Reading the interface of a minibinder for SixA

The target is the phosphohistidine phosphatase SixA, an enzyme that removes phosphate from histidine side chains.

Target sequence: MRRLMLLRHAKTETDAPSGRDQDRRLDDRGHKDAARMGDWIATHPPFPDTVLVSHAARARQTWDIAWEAMKDRVPPPQVEILPELYGADPAVILDTIRTATAPADPKQLLLVGHNPGMHEVALMLIGGGDPDGAKALGHNLPTAGLAIFDFDVKDWDDVAYRRGKLVLFVSPKLLR

Starting binder: DDDDDDEDEEMAEFAEAVAKKISDPDDFAEASAEILKERASERFQRAYALMFAFNFLDRHDPDVSLEGLGELILKRIANQ

The site spans a helical surface, including target P116, H119, E120, L123 and M124, and nearby loops. The binder's third helix lies across this surface, while its acidic N-terminal region reaches target R8 and R24. The binder has 80 residues, so higher numbers always belong to the target, and every substitution is in the binder. All structures and effects on binding here come from computation, not experiment. Each round modifies the best design so far, called the parent.

Round 1 makes D1N+L50A+F54E. Binder D1 grazes target R24, L50 rests on E120 and M124, and F54 covers L123, I126, A134 and G138. Predicted engagement falls far below the parent's, and no reliable pose emerges. Shrinking the leucine and putting a charge against a nonpolar patch are both plausible causes.

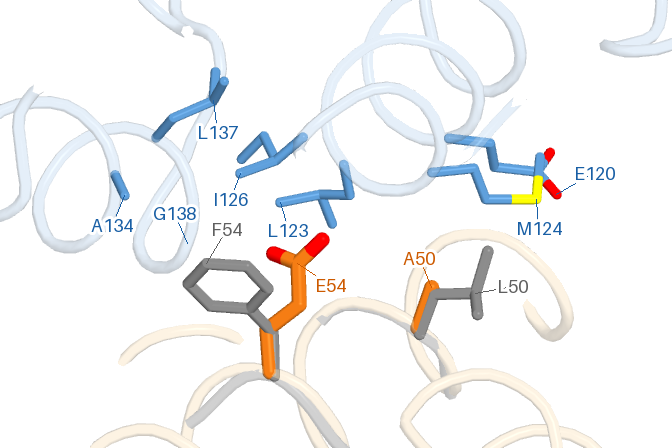
F54E and L50A, laid onto the parent's pose near target E120, L123, M124 and I126, with old side chains gray, new ones orange and target residues blue. Dashes in these pictures mark polar contacts in a single prediction; some don't hold up in repeat predictions, and the text doesn't count them.

Round 2 makes E67W in the fourth helix, where the glutamate only brushes R162. The substitution weakens predicted binding. Tryptophan reaches M124, but binder N55 loses its hydrogen bond to the G138 backbone, so the bulky ring may gain its contact by disturbing the fit elsewhere.

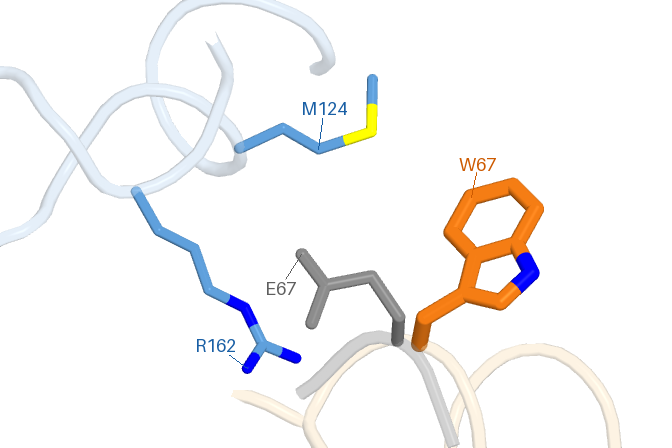
E67W with target M124 and R162.

Round 3 makes A12V+F54V+E67K. Binder A12 sits against H139, F54 on its nonpolar patch and E67 near R162. The variant is predicted to bind far less strongly, and its placement is uncertain. Valine may be too short to replace the ring, though crowding at 12 or a positive charge near R162 could also contribute.

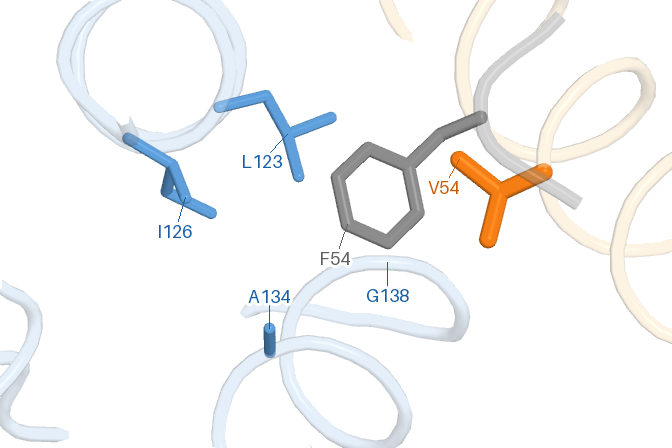
F54V with target L123, I126, A134 and G138.

Round 4 makes A12N+F54Y+N55H, changing the binder's contacts with H139, the nonpolar patch and the G138 backbone, respectively. Modelled engagement is reduced, again without a dependable pose. Tyrosine adds a hydroxyl in greasy surroundings and histidine may not reproduce asparagine's hydrogen bond, but the three effects cannot be separated.

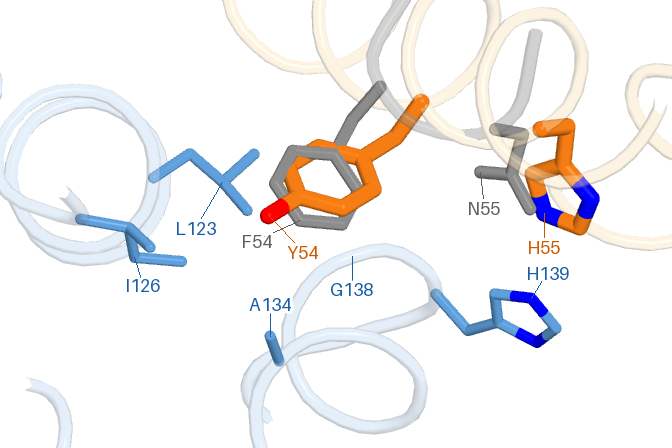
F54Y and N55H with target L123, I126, G138 and H139.

Round 5 makes A47H, where the small alanine meets P116 and E120. This strengthens predicted binding, and the variant becomes the parent. Histidine keeps those contacts, packs against and hydrogen bonds to H119, and bonds to E120 through its backbone. Binder L66 also reaches M124, although D3, D8 and F44 lose contacts. Alanine probably leaves useful space unfilled.

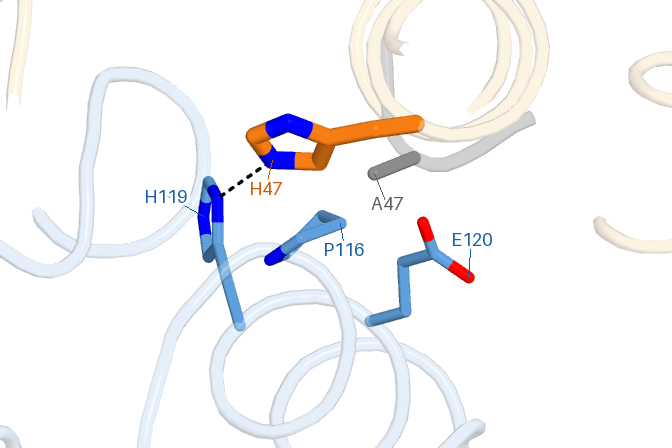
A47H with target P116, H119 and E120.

Round 6 makes R46H, replacing an arginine that in this parent only skims E120. The variant is expected to bind about as strongly, so arginine stays. Histidine hydrogen bonds to E120, suggesting that either polar side chain can serve beside this carboxylate.

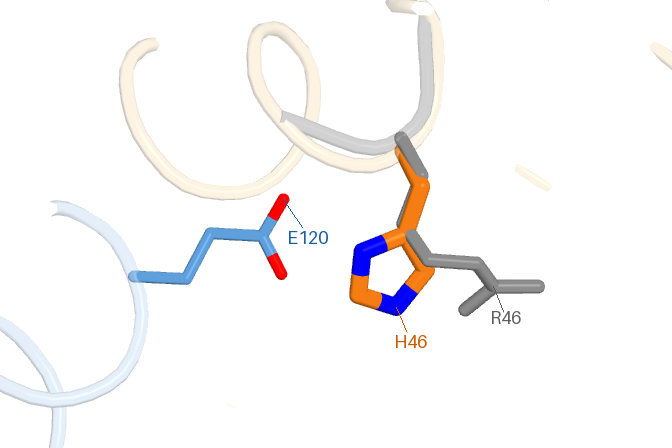
R46H with target E120.

Round 7 makes F44Y+H47L. Binder F44 lightly touches P116, while H47 lies on P116, H119 and E120 with its hydrogen bonds. Predicted engagement improves, and both substitutions are carried forward. Tyrosine packs on N115 and P116, and leucine covers histidine's partners without the hydrogen bonds. Binder R46 settles on E120 and L50 on L123, while L66 leaves M124. Filling the space at 47 seems to matter more than bonding there, though neither substitution can claim the gain alone.

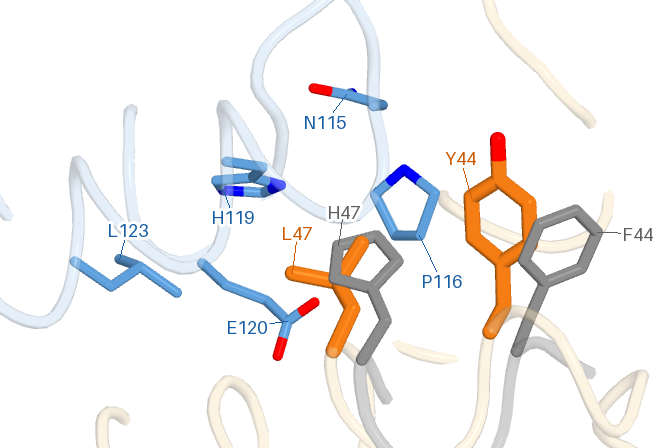
H47L and F44Y with target N115, P116, H119 and E120.

Round 8 makes E16W+L47I+N55T. Binder E16 grazes H139, L47 lies on P116, H119 and E120, and N55 bonds to the G138 backbone. Together they greatly weaken predicted binding. Tryptophan finds no lasting partner, isoleucine keeps leucine's partners, and threonine merely brushes H139. Binder L50 comes off L123 and M124. Despite new contacts from binder D5 and D8, the third helix appears less well seated.

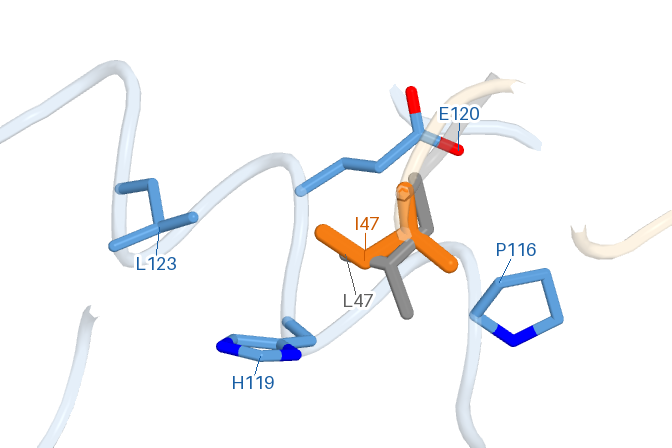
L47I with target P116, H119, E120 and L123.

Round 9 makes L47F+L50K+M51E. Binder L47 covers P116, H119 and E120, L50 covers E120, L123 and M124, and M51 touches H119 and H139. The variant is predicted to bind much less strongly and cannot be placed with confidence. Burying charges means stripping away their water, a likely cost here, and the ring at 47 may also crowd the site.

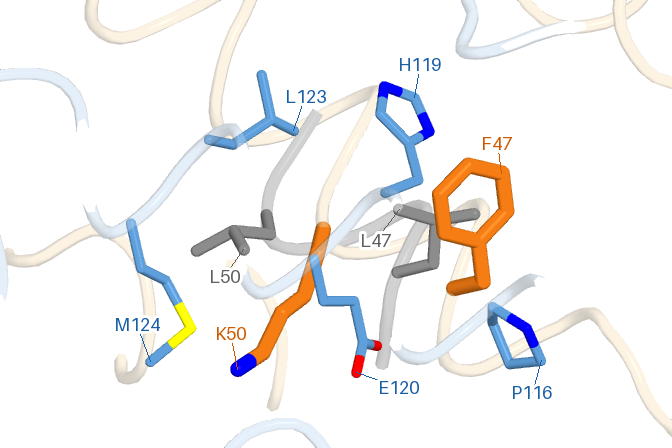
L47F and L50K with target P116, H119, E120, L123 and M124.

Round 10 makes Y44W+L50F+M51A, replacing the tyrosine on N115 and P116, the leucine on E120, L123 and M124, and the methionine between H119 and H139. Computed engagement drops below the parent's. Tryptophan keeps tyrosine's partners, but phenylalanine misses L123 and alanine gives up both histidines, only grazing L123 and G138. Thinner central packing may outweigh the contacts gained by binder D5, D8 and L66.

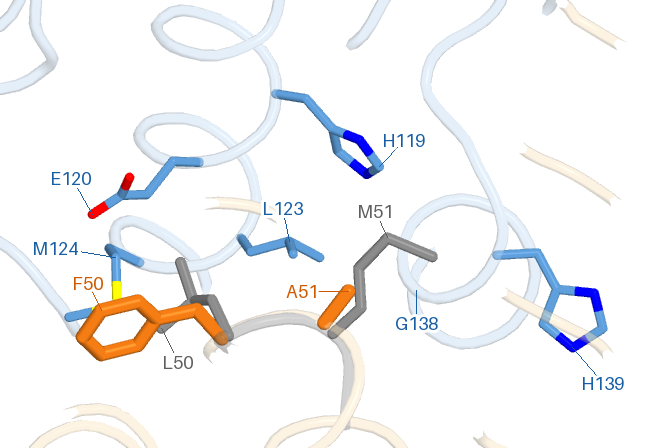
L50F and M51A with target H119, L123, M124 and H139.

Round 11 makes D26E in the second helix, where aspartate has no regular target partner. Predicted binding is essentially unchanged, and the parent stays. Glutamate finds no partner either, as fits a conservative change away from the interface.

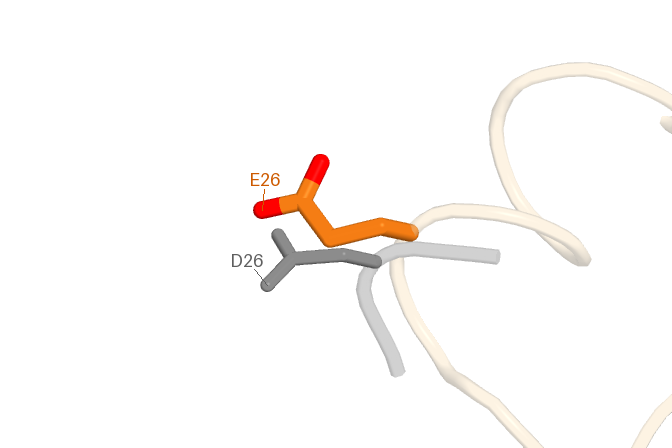
D26E, with no target residue close enough to draw.

Round 12 makes S65T at a loop serine that also stays clear of the target. The variant is expected to bind about as strongly and is not kept. Threonine remains out of contact, and binder L50 slips off L123, apparently at little cost.

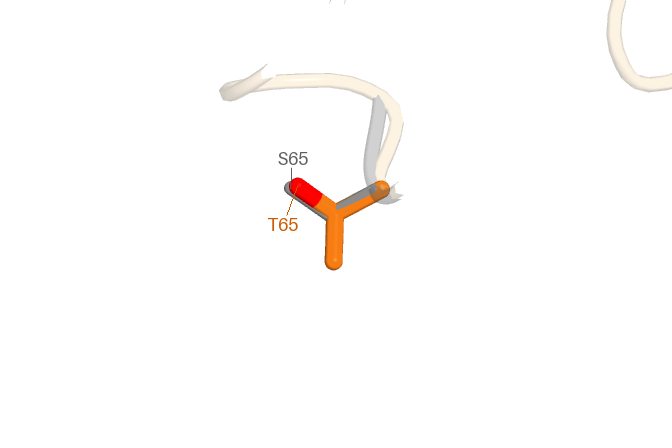
S65T, with no target residue within drawing range.

Round 13 makes L47I alone, at the leucine on P116, H119 and E120. Predicted engagement is sharply reduced. Isoleucine touches the same residues and binder D8 gains N140, but Y44 loses N115, L50 loses L123 and N55 loses its bond to G138. Unlike alanine, histidine and leucine, isoleucine branches right next to the backbone, which may shift the helix. This substitution could explain much of round 8.

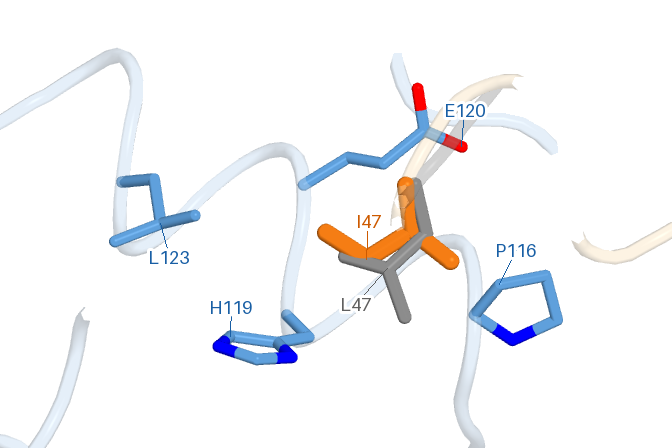
L47I with target P116, H119, E120 and L123.

Round 14 makes D24S at a binder loop position with no persistent target contact. It leaves modelled binding about where it is, so the parent stands. Serine makes no contact either, and a new salt bridge from binder D1 to target R58 brings no evident benefit.

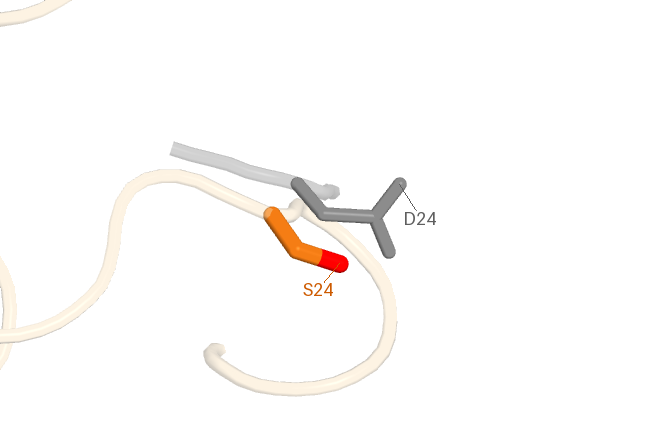
D24S, with no target residue near enough to show.

Round 15 makes D8T+E13K+S32A. Binder D8 brushes H139 and N140, while E13 and S32 have no stable target partners. The variant is predicted to bind far more strongly and becomes the parent. Threonine packs on N140, binder D3 packs on target K11, and binder D5 hydrogen bonds to N140. K13 and A32 remain out of contact. The N-terminal region may be better positioned, perhaps helped by less repulsion within this very acidic binder or a steadier second helix, but no single substitution can be credited.

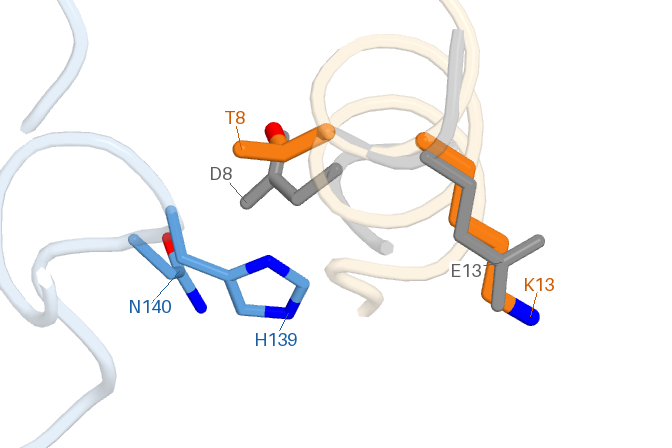
D8T and E13K with target H139 and N140.

Round 16 makes L66Y, at a leucine that now rests on M124. Predicted engagement is reduced, and leucine stays. Tyrosine hydrogen bonds to the backbone of L123 and M124 and packs on R162, while binder R43 reaches P116. These additions do not explain the decline, though losing leucine's nonpolar packing might.

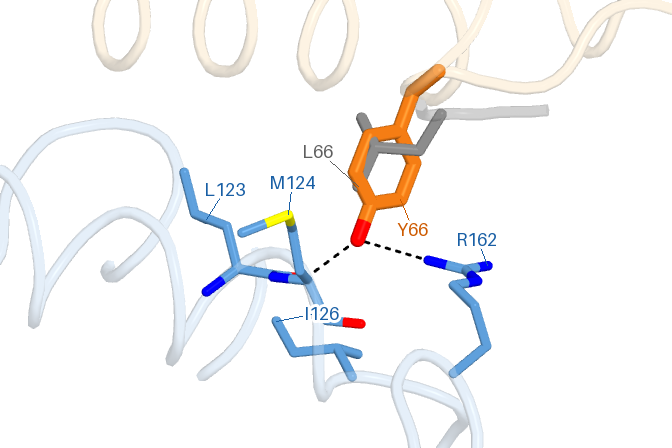
L66Y with target L123, M124 and R162.

The best design overall comes from round 15 and carries D8T+E13K+S32A+F44Y+A47L. Its modelled interface is confident, and its predicted binding is far better than the start's.

Final binder: DDDDDDETEEMAKFAEAVAKKISDPDDFAEAAAEILKERASERYQRLYALMFAFNFLDRHDPDVSLEGLGELILKRIANQ

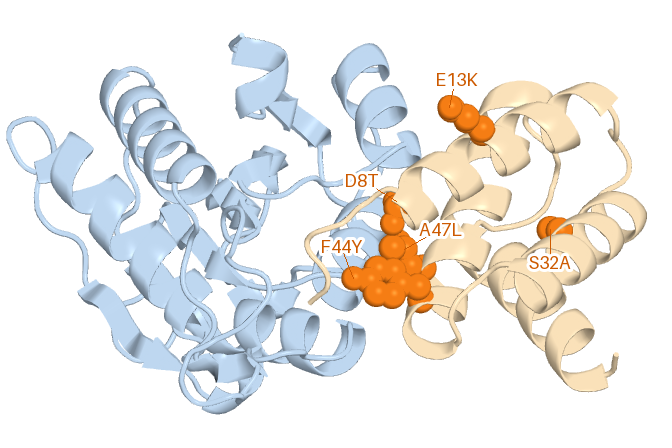
The final complex, with the target pale blue, the binder pale orange and side chains that differ from the start as orange spheres.

The predictions favor a largely nonpolar face on the binder's third helix. Position 47 wants a side chain that fills the space by P116, H119 and E120, with leucine in the best design and histidine also an advance on alanine. L50 on E120 and M124, M51 between H119 and H139, and F54 on the L123 and I126 patch complete that face. Every variant altering these three fares worse, although always with other substitutions present.

Around this core, the favored design has Y44 on P116, arginine at 46 pairing with D89 and E120, N55 bonding to the G138 backbone, and L66 on M124. Small side chains at binder 8 and 12, threonine and alanine, meet N140 and H139. The binder's N-terminal aspartates form salt bridges with target R8 and hydrogen bonds with target H9, T12 and N140. The predictions argue against isoleucine at 47, bulky aromatics at 66 or 67 and, less directly, charged or shortened side chains at 50, 51 and 54.